Antibody mutations on the surface of a ribonuclease P protein

The surface our antibody covers is part strand and part helix, with exposed hydrophobic side chains lying among lysines and arginines. It belongs to the ribonuclease P protein component from Candidatus Borkfalkia.

Here is the target: MYTRLKKNNEFQRLFTRGKKCFSPALIILYMPSDRMRLGVCVSKKHGKSVRRNRIKRLLREAFRRECPLFPRGYSVILIPKQAEEYSLSAFEKSLHSAMTREGLLK

And here is the starting antibody Fv: VH: QVQLQESGAEVMKPGASVKISCKATGYTDTSQITEWVKQRPGHGLEWIGEIWEDFGFTYYNEKFKGKATFTADTSSNTAYMQLSSLTSEDSAVYYCARLASPDIYWGQGTTLTVSS VL: DIELTQSPATLSVTPGDSVSLSCRASQSVKKNLHWYQQKSHESPRLLIKYTSQLASGIPSRFSGSGSGTDFTLSINSVETEDFGMYFCQQIGDLPYTFGGGTKLEIK

Structure prediction before any mutation:
């Protein structure tokens, strides 16, 4: 289970001080935290409001599925790469592989 | 298939400022990070910093704080680096690099010559 | 800043030889290390990402290995097009840094 990042200064801290990692579908920012926290950042280049909201829902669901694999708390921002189509499986796979490479999963 | 086109070579006098551009074309993901690198003979490659174009966040290597300033025009997919108070130490080739699916792509380089 | 030390500075080899290039980090970067090739008057070209992942369009004679502080780029059976400079870059911690390079030249 995770809570959402809400304040602009929480996002700014991750963008400027968090560790950054790349994967096929995502750019991922993270840093240690007392609990699992998630922010999603989707730019206007990804589409109109309805499309951006769908992308956000897919990102949150992918994170929710991977959340139990984390042995400790992290604050995480997920940023999707541009694609013609977005899928839960692509986001979940990208998140899993990147976090495994970083040594963040059990 | 992403191409990064940098602005052309510049010859500048000490104390001046210059603005180098980096335009992305071709099919691309929304490459959201433009990185800048300096290369001089005998000094190798130096990472200057980066800009998150769509979100406006920047990070500068401490060595280049006050020297380099990053901006971007997201509507034209163009990032900029301004170098201020030029000295002979700023003479170098400057590269931009961008993450694009599947890999990292580099501009052709901009040669800057600062001569007195 | 994380310092990357590349060795040797120069390798002189004959086409067909197999070679290994070393990159040593001053502190652990886990697997967050890239390898680039740069030929004269060209921009860097990504060869290997994240220690061991071959970049798109790069021949399989290139491979990478290592973790933490010790990393190796291997070229199995060097071809004439492989001569040039090779740089490692760490992306484990800001600011990102590059090694000083290894020149691969024809004997």
């Amino acid at each position: 289970m995770y809570t959402r990042l809400k304040k602009n200064n929480e996002f700014q801290r991750l963008f400027t001080r968090g560790k950054k990692c790349f994967s096929p579908a995502l750019i991922i920012l993270y840093m240690p935290s007392d609990r699992m926290r998630l922010g999603v950042c989707v730019s206007k280049k990804h589409g109109k409001s309805v499309r951006r909201n769908r992308i956000k829902r897919l990102l949150r669901e992918a994170f929710r599925r991977e959340c139990p694999l984390f042995p400790r708390g992290y604050s995480v921002i997920l940023i999707p790469k541009q694609a013609e189509e977005y899928s839960l499986s692509a986001f979940e796979k990208s998140l899993h592989s990147a976090m495994t490479r970083e040594g963040l999963l059990k | 298939q992403v191409q990064l086109q940098e602005s052309g070579a510049e010859v500048m006098k000490p104390g001046a400022s210059v603005k180098i551009s980096c335009k992305a074309t071709g099919y691309t993901d929304t490459s959201q990070i433009t990185e800048w690198v300096k290369q001089r003979p005998g000094h190798g490659l130096e990472w200057i910093g980066e800009i998150w174009e769509d979100f406006g966040f920047t990070y500068y290597n401490e060595k280049f704080k006050g020297k380099a300033t990053f901006t971007a025009d997201t509507s034209s997919n163009t990032a900029y680096m301004q170098l201020s108070s030029l000295t002979s130490e700023d003479s170098a080739v400057y590269y931009c690099a961008r993450l694009a699916s599947p890999d990292i792509y580099w501009g052709q380089g901009t040669t800057l010559t600062v001569s007195s | 800043d994380i310092e990357l030390t590349q060795s040797p500075a120069t390798l002189s080899v004959t086409p067909g030889d197999s070679v290994s290039l070393s990159c040593r980090a001053s502190q652990s970067v886990k697997k967050n290390l890239h390898w680039y090739q740069q030929k004269s008057h060209e921009s860097p070209r990504l060869l290997i990402k994240y220690t061991s992942q071959l970049a798109s369009g790069i021949p399989s004679r290139f491979s990478g290995s290592g973790s933490g502080t010790d990393f190796t780029l291997s070229i199995n059976s060097v071809e004439t097009e492989d001569f040039g400079m090779y740089f490692c870059q760490q992306i484990g911690d800001l600011p990102y840094t590059f090694g000083g390079g290894t020149k691969l030249e024809i004997k």

Binder residues carry H: for the heavy chain or L: for the light chain, while target residues have no prefix. Numbering runs sequentially along each chain and follows no antibody scheme. Nothing here is measured: the structures are predicted, and each outcome comes from comparing computed interfaces. Every candidate is built on, and judged against, the best design so far, which we call the reference.

1. We begin with H:p.Tyr59Phe in CDR-H2, which is predicted to destabilize the complex severely. The tyrosine only grazes Thr16, whereas the phenylalanine rests against both Phe15 and Thr16. Removing the hydroxyl thus adds packing, and the contacts do not explain the loss.

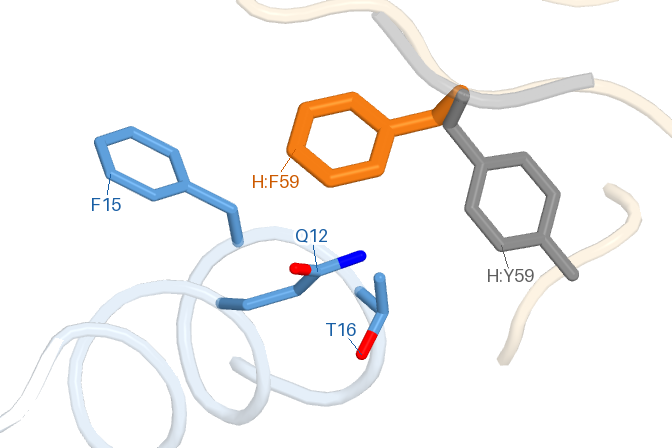
H:p.Tyr59Phe near Gln12, Phe15 and Thr16, with the old binder laid onto the new pose, the old side chain gray, the new one orange and target residues blue. In every panel, a dashed line is a polar contact in that particular model; the discussion ignores those that don't recur across predictions.

2. With H:p.Phe55Ala and H:p.Leu99Phe, the modelled interaction gets much weaker. In the reference, H:Phe55 of CDR-H2 covers Phe15, Cys41, Ser43 and Ile79, and H:Leu99 of CDR-H3 meets Phe22. The candidate cannot be placed reliably. Stripping a ring from a largely hydrophobic patch is a plausible cause, though added bulk at H:99 may also matter.

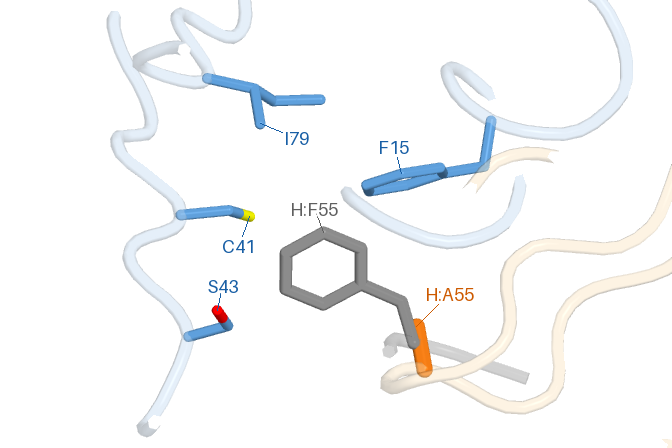
H:p.Phe55Ala laid onto the earlier pose, beside Phe15, Cys41, Ser43 and Ile79.

3. Pairing H:p.Asp54Tyr with L:p.Tyr50Gln is predicted to destabilize the complex. H:Asp54 gives CDR-H2 a hydrogen bond to Ser43 and a salt bridge to Lys45, while L:Tyr50 in CDR-L2 lies against Phe22 and Arg101 and bonds to the Phe22 backbone. The candidate sits differently, with H:Tyr54 bonding to Lys93 and L:Gln50 reaching Leu104 and the Glu102 backbone. These new contacts apparently fail to repay the old ones.

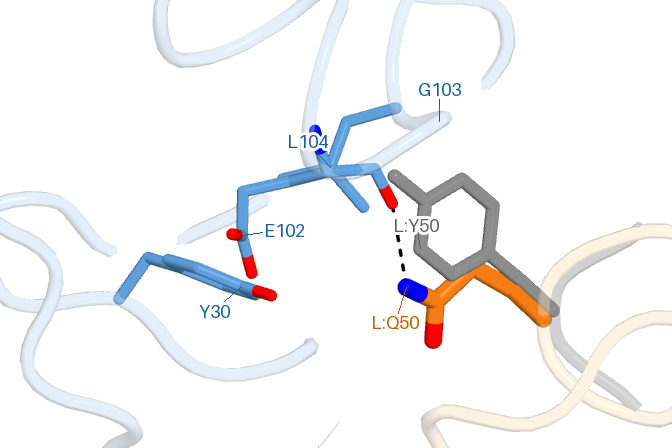
L:p.Tyr50Gln near Glu102 and Leu104, with the old binder laid onto the new pose.

4. Next come H:p.Phe55Met and L:p.Lys31Trp, and the modelled interaction weakens sharply. No trustworthy arrangement emerges. Since L:Lys31 in CDR-L1 has no consistent partner, suspicion falls on trading the flat ring at H:55 for a flexible chain, but the bulky tryptophan could contribute.

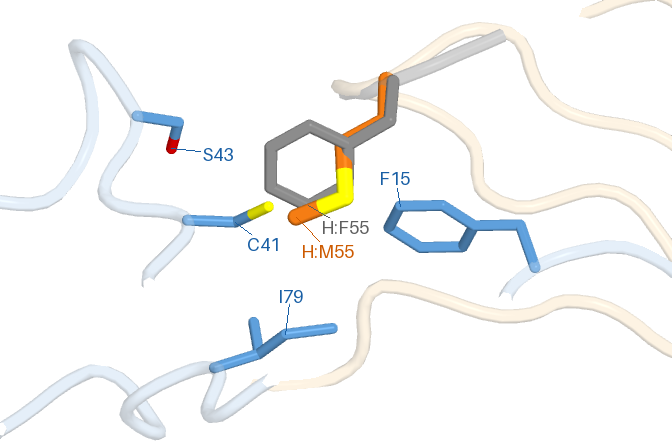
H:p.Phe55Met beside Phe15, Cys41, Ser43 and Ile79.

5. Together, H:p.Tyr59Leu and L:p.Tyr50Phe leave predicted stability about the same. The leucine leans on Thr16. L:Phe50 stays against Phe22 but gives up the backbone hydrogen bond and the Arg101 contact, suggesting that these are dispensable or compensated. We keep the starting reference.

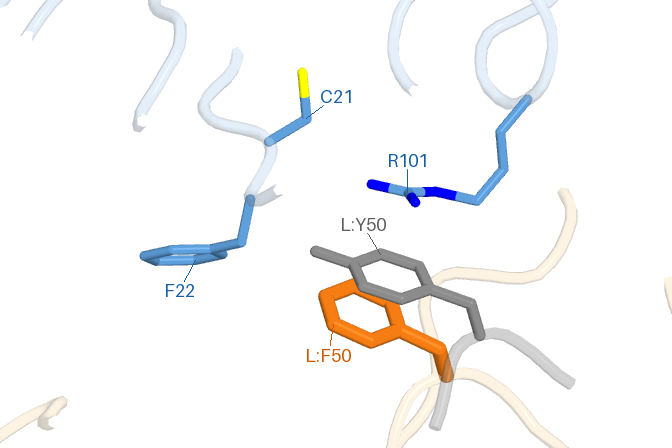
L:p.Tyr50Phe with Cys21, Phe22 and Arg101.

6. On its own, L:p.Lys30Ser makes little difference to the modelled interaction. This CDR-L1 position exchanges a hydrogen bond to the Glu102 backbone for one to the Arg101 backbone. That looks like an even trade, and the lysine stays.

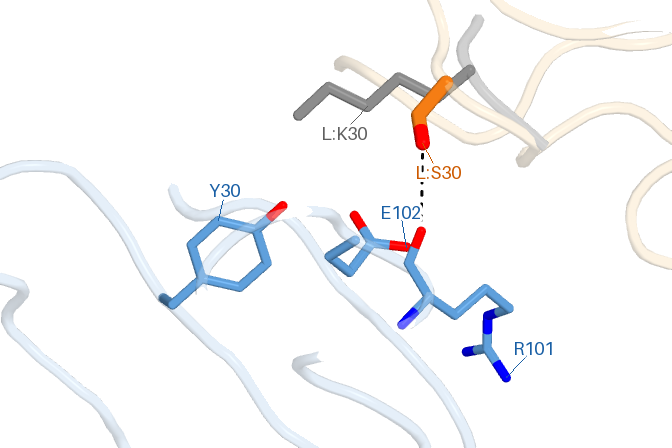
L:p.Lys30Ser near Tyr30, Arg101 and Glu102.

7. Combining H:p.Thr30Ile and L:p.Asn32Gly is predicted to be roughly neutral. In CDR-H1, isoleucine keeps threonine's contacts with Lys45 and Gln82 and adds His46. In CDR-L1, glycine loses a faint touch on Glu102, and elsewhere L:Tyr96 stops resting on Lys20. Gains and losses may cancel, and neither mutation is kept.

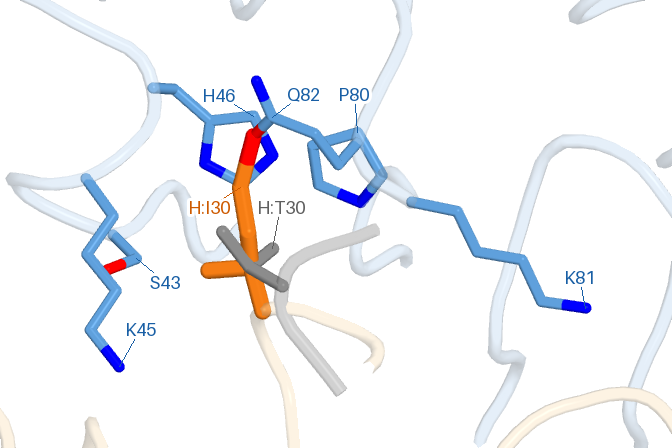
H:p.Thr30Ile among Lys45, His46 and Gln82.

8. With H:p.Phe57Tyr and L:p.Tyr50Asp, the modelled interaction gets stronger. The CDR-H2 ring still lies on Gln12 and Phe15, but now also meets Phe11 and hydrogen-bonds to Asn8. L:Asp50 leaves Phe22 and forms a salt bridge with Arg101, while L:Lys30 gains one with Glu102. An added hydroxyl and a complementary charge could each help, so we cannot divide the credit. Both mutations enter the reference.

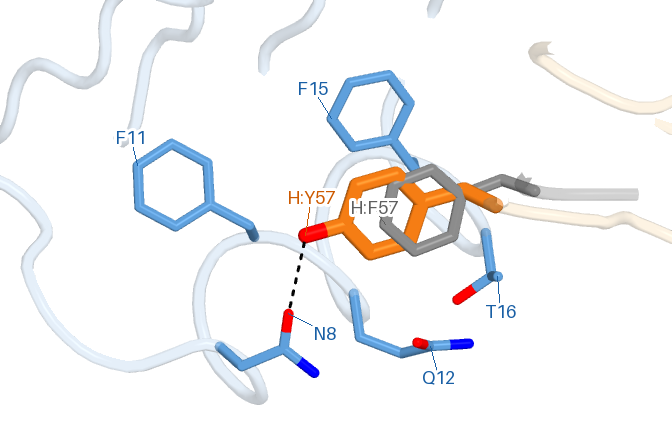
H:p.Phe57Tyr with Asn8, Phe11, Gln12 and Phe15.

9. Now take H:p.Thr58Asn and H:p.Leu99Met, for which predicted stability hardly moves. Either residue at H:58 only brushes Thr16, and methionine has less contact with Phe22 than leucine does. Possibly in compensation, H:Thr30 bonds to His46 and the positive H:Arg98 is no longer close to Lys45. The reference stands.

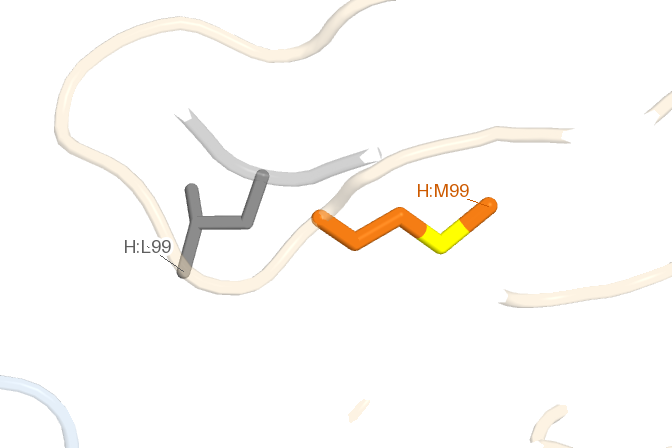
H:p.Leu99Met, with the old binder laid onto the new pose and no target residue close enough to draw.

10. The pair H:p.Asp54Thr and L:p.Tyr96Val is predicted to destabilize the complex greatly. It removes both the carboxylate that engages Ser43 and Lys45 and the CDR-L3 hydroxyl that bonds to Lys20. The resulting placement is too uncertain to interpret, and either loss could be responsible.

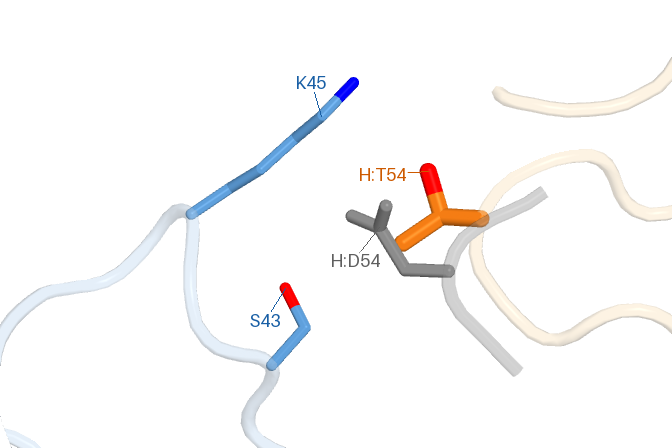
H:p.Asp54Thr beside Ser43 and Lys45.

11. Under H:p.Tyr57Leu and H:p.Ser101Tyr, the modelled interaction gets weaker. Leucine keeps Phe15 but loses Asn8, Phe11 and Gln12; nearby, H:Asp54 lets go of Ser43 and H:Phe55 of Val42. In CDR-H3, where serine merely skims Lys81, tyrosine spreads over Phe22, Ser23 and Pro24. H:Tyr59 also gains Phe15, while L:Lys30 approaches the like-charged Lys19. The CDR-H2 losses may outweigh the new packing.

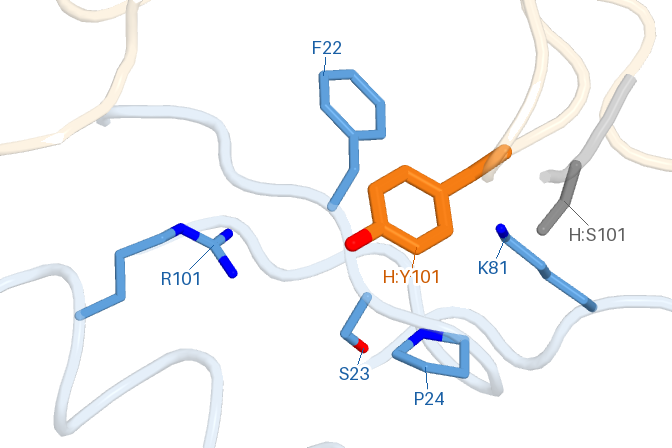
H:p.Ser101Tyr near Phe22, Ser23 and Pro24, with the old binder laid onto the new pose.

12. The single mutation H:p.Glu50Gln is predicted to stabilize the complex. Notice that it costs CDR-H2 a salt bridge with Lys20, leaving only glancing contact with Phe15 and Thr16. The pose shifts, however: H:Trp52 bonds to the Phe15 backbone, the H:Thr58 backbone bonds to Gln12, and H:Ser101 meets Phe22. Meanwhile H:Ile33 loses Phe22, H:Trp52 loses Ile27, and L:Lys30 loses its bond to the Glu102 backbone. The benefit probably lies in this overall resettling, and the candidate becomes the reference.

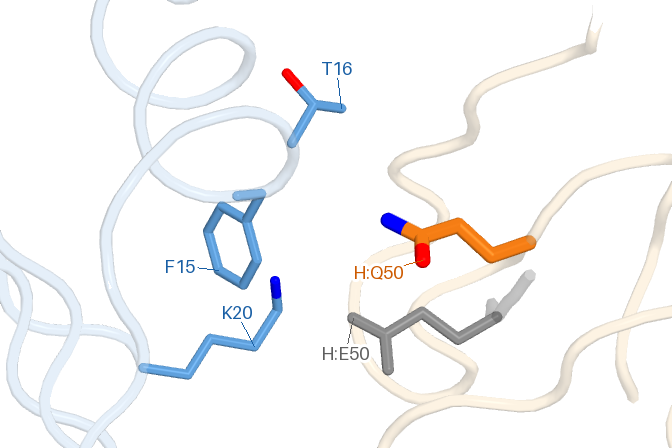
H:p.Glu50Gln with Phe15, Thr16 and Lys20.

13. With H:p.Ser31Val in CDR-H1, the modelled interaction weakens. Serine has no regular partner, and valine reaches Ile27 and Ile79, seemingly a good hydrophobic match. H:Ser101 loses Phe22, but the contacts offer no fuller explanation.

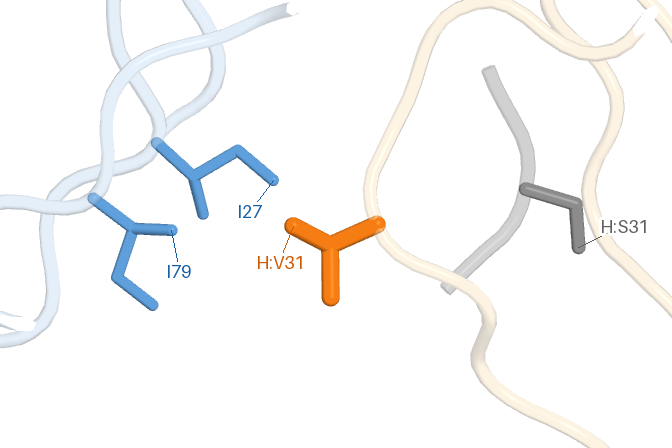
H:p.Ser31Val beside Ile27 and Ile79, with the old binder laid onto the new pose.

14. This candidate combines H:p.Ser31Val, H:p.Gln50Glu, L:p.Asn32Arg and L:p.Leu94Thr, and is predicted to stabilize the complex. Valine again finds Ile27 and Ile79, and the restored glutamate recovers its Lys20 salt bridge. Where L:Asn32 has no lasting contact, arginine lies along Lys19, bonds to the Lys20 backbone and pairs with Glu102. In CDR-L3, threonine replaces leucine's packing on Thr16 and Arg17 with hydrogen bonds, one to the Thr16 backbone and one from its own backbone to Arg17. H:Ile33 regains Phe22, H:Trp52 regains Ile27, and H:Leu99 meets Lys20. Valine and glutamate each fare worse in the earlier single comparisons, so the light-chain mutations or the combination probably explain the gain. All four are carried forward.

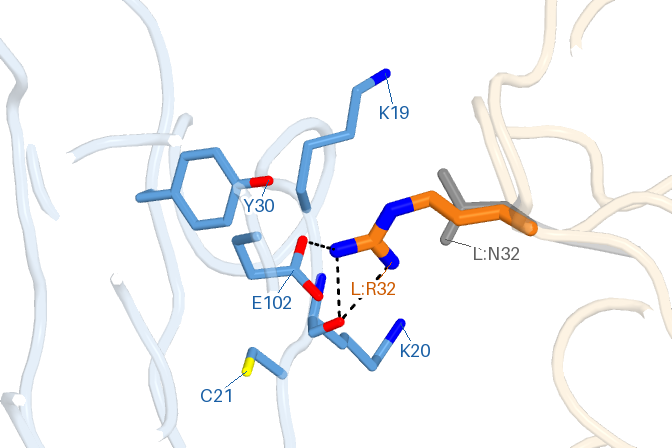
L:p.Asn32Arg near Lys19, Lys20 and Glu102, with the old binder laid onto the new pose.

15. After H:p.Thr30Ala and L:p.Gln53Thr, the modelled interaction is much as before. Alanine still touches His46 and Gln82, but threonine's Lys45 contacts and its hydrogen bond to His46 disappear. Neither residue at L:53 in CDR-L2 engages the target steadily. H:30 appears tolerant, and the reference is unchanged.

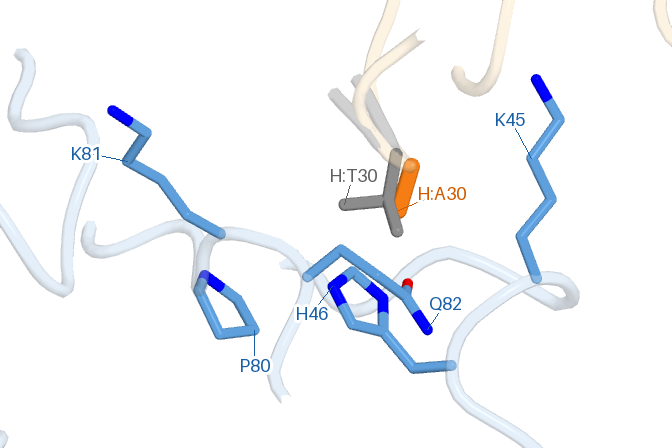
H:p.Thr30Ala among Lys45, His46 and Gln82.

16. Together, H:p.Gln32Tyr, H:p.Tyr59Trp, L:p.Asp93Lys and L:p.Tyr96Asn are predicted to destabilize the complex heavily. H:32 loses a marginal Lys45 contact, and tryptophan sits on Thr16 as tyrosine does. CDR-L3 loses both the L:Asp93 salt bridge to Arg17 and the L:Tyr96 hydrogen bond to Lys20, while H:Leu99 also leaves Lys20. Those polar losses, including a charge reversal near an arginine, are likely causes, though none is isolated.

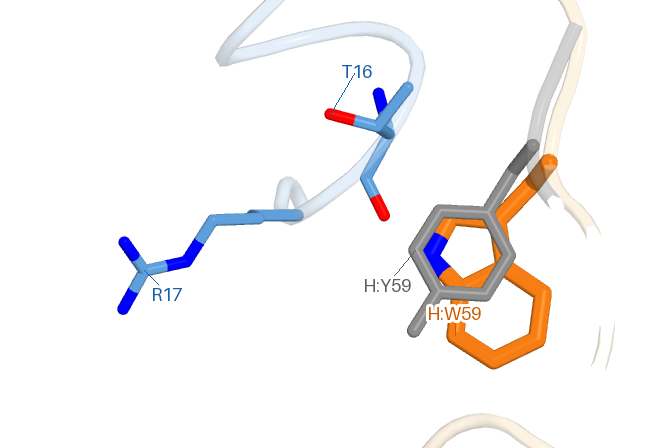
H:p.Tyr59Trp beside Thr16 and Arg17.

17. For H:p.Ser101Asp, predicted stability stays about level. Contact with Phe22 persists, and the hydrogen bond to Lys81 becomes a salt bridge, but H:Leu99 slips off Lys20. That loss, or the cost of taking a charge out of water, may offset the pairing. We keep the serine.

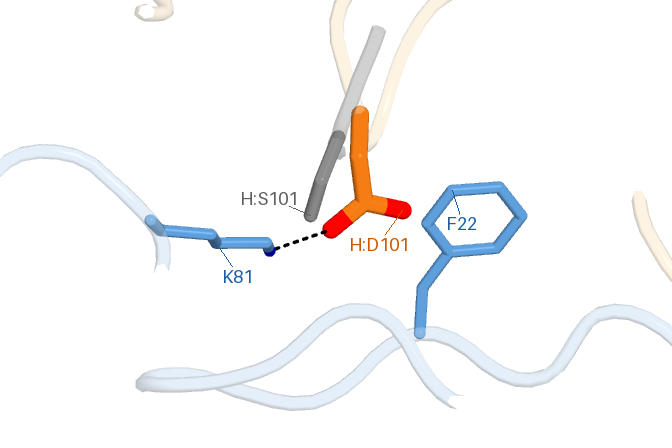
H:p.Ser101Asp with Phe22 and Lys81.

The best design overall is candidate 14, with a confidently predicted interface and a modelled interaction far stronger than at the start. It carries H:p.Ser31Val, H:p.Phe57Tyr, L:p.Asn32Arg, L:p.Tyr50Asp and L:p.Leu94Thr, with H:50 back at its original glutamate.

Here is its sequence: VH: QVQLQESGAEVMKPGASVKISCKATGYTDTVQITEWVKQRPGHGLEWIGEIWEDFGYTYYNEKFKGKATFTADTSSNTAYMQLSSLTSEDSAVYYCARLASPDIYWGQGTTLTVSS VL: DIELTQSPATLSVTPGDSVSLSCRASQSVKKRLHWYQQKSHESPRLLIKDTSQLASGIPSRFSGSGSGTDFTLSINSVETEDFGMYFCQQIGDTPYTFGGGTKLEIK

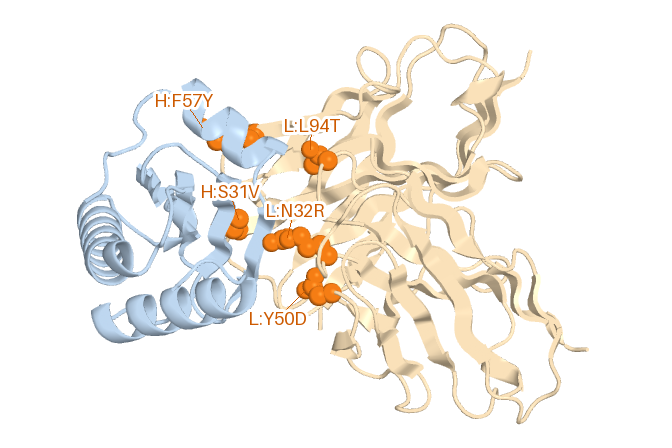
The whole final complex, with the target pale blue, the binder pale orange and side chains that differ from the start as orange spheres.

So what does this target want? The predictions favor an aromatic CDR-H2 around Phe15: H:Trp52 extending to Ile27, Leu29 and Ile79, H:Phe55 covering Cys41 through Ser43, and H:Tyr57 offering a hydroxyl to Asn8. Aliphatic H:Ile33 and H:Leu99 cover Lys20 and Phe22. H:Val31 adds packing, but is favored only in combination.

Around this core, they favor partners for the target's charges: H:Asp29 for Lys81, H:Asp54 for Lys45, L:Asp93 for Arg17 and L:Arg32 for Glu102, with hydrogen bonds from L:Thr94 and L:Tyr96. H:Glu50 pairs with Lys20, although glutamine does better in one setting, and the L:Asp50 bridge to Arg101 is absent from the final contacts. H:30 and L:30 appear more forgiving.

The predictions argue against phenylalanine at H:59 and, on evidence from combined mutations only, against removing the rings at H:55 and H:57, the acids at H:54 and L:93, or the tyrosine at L:96. They also caution against judging a mutation by its new contact alone, since extra packing or an extra salt bridge can accompany losses elsewhere in the interface.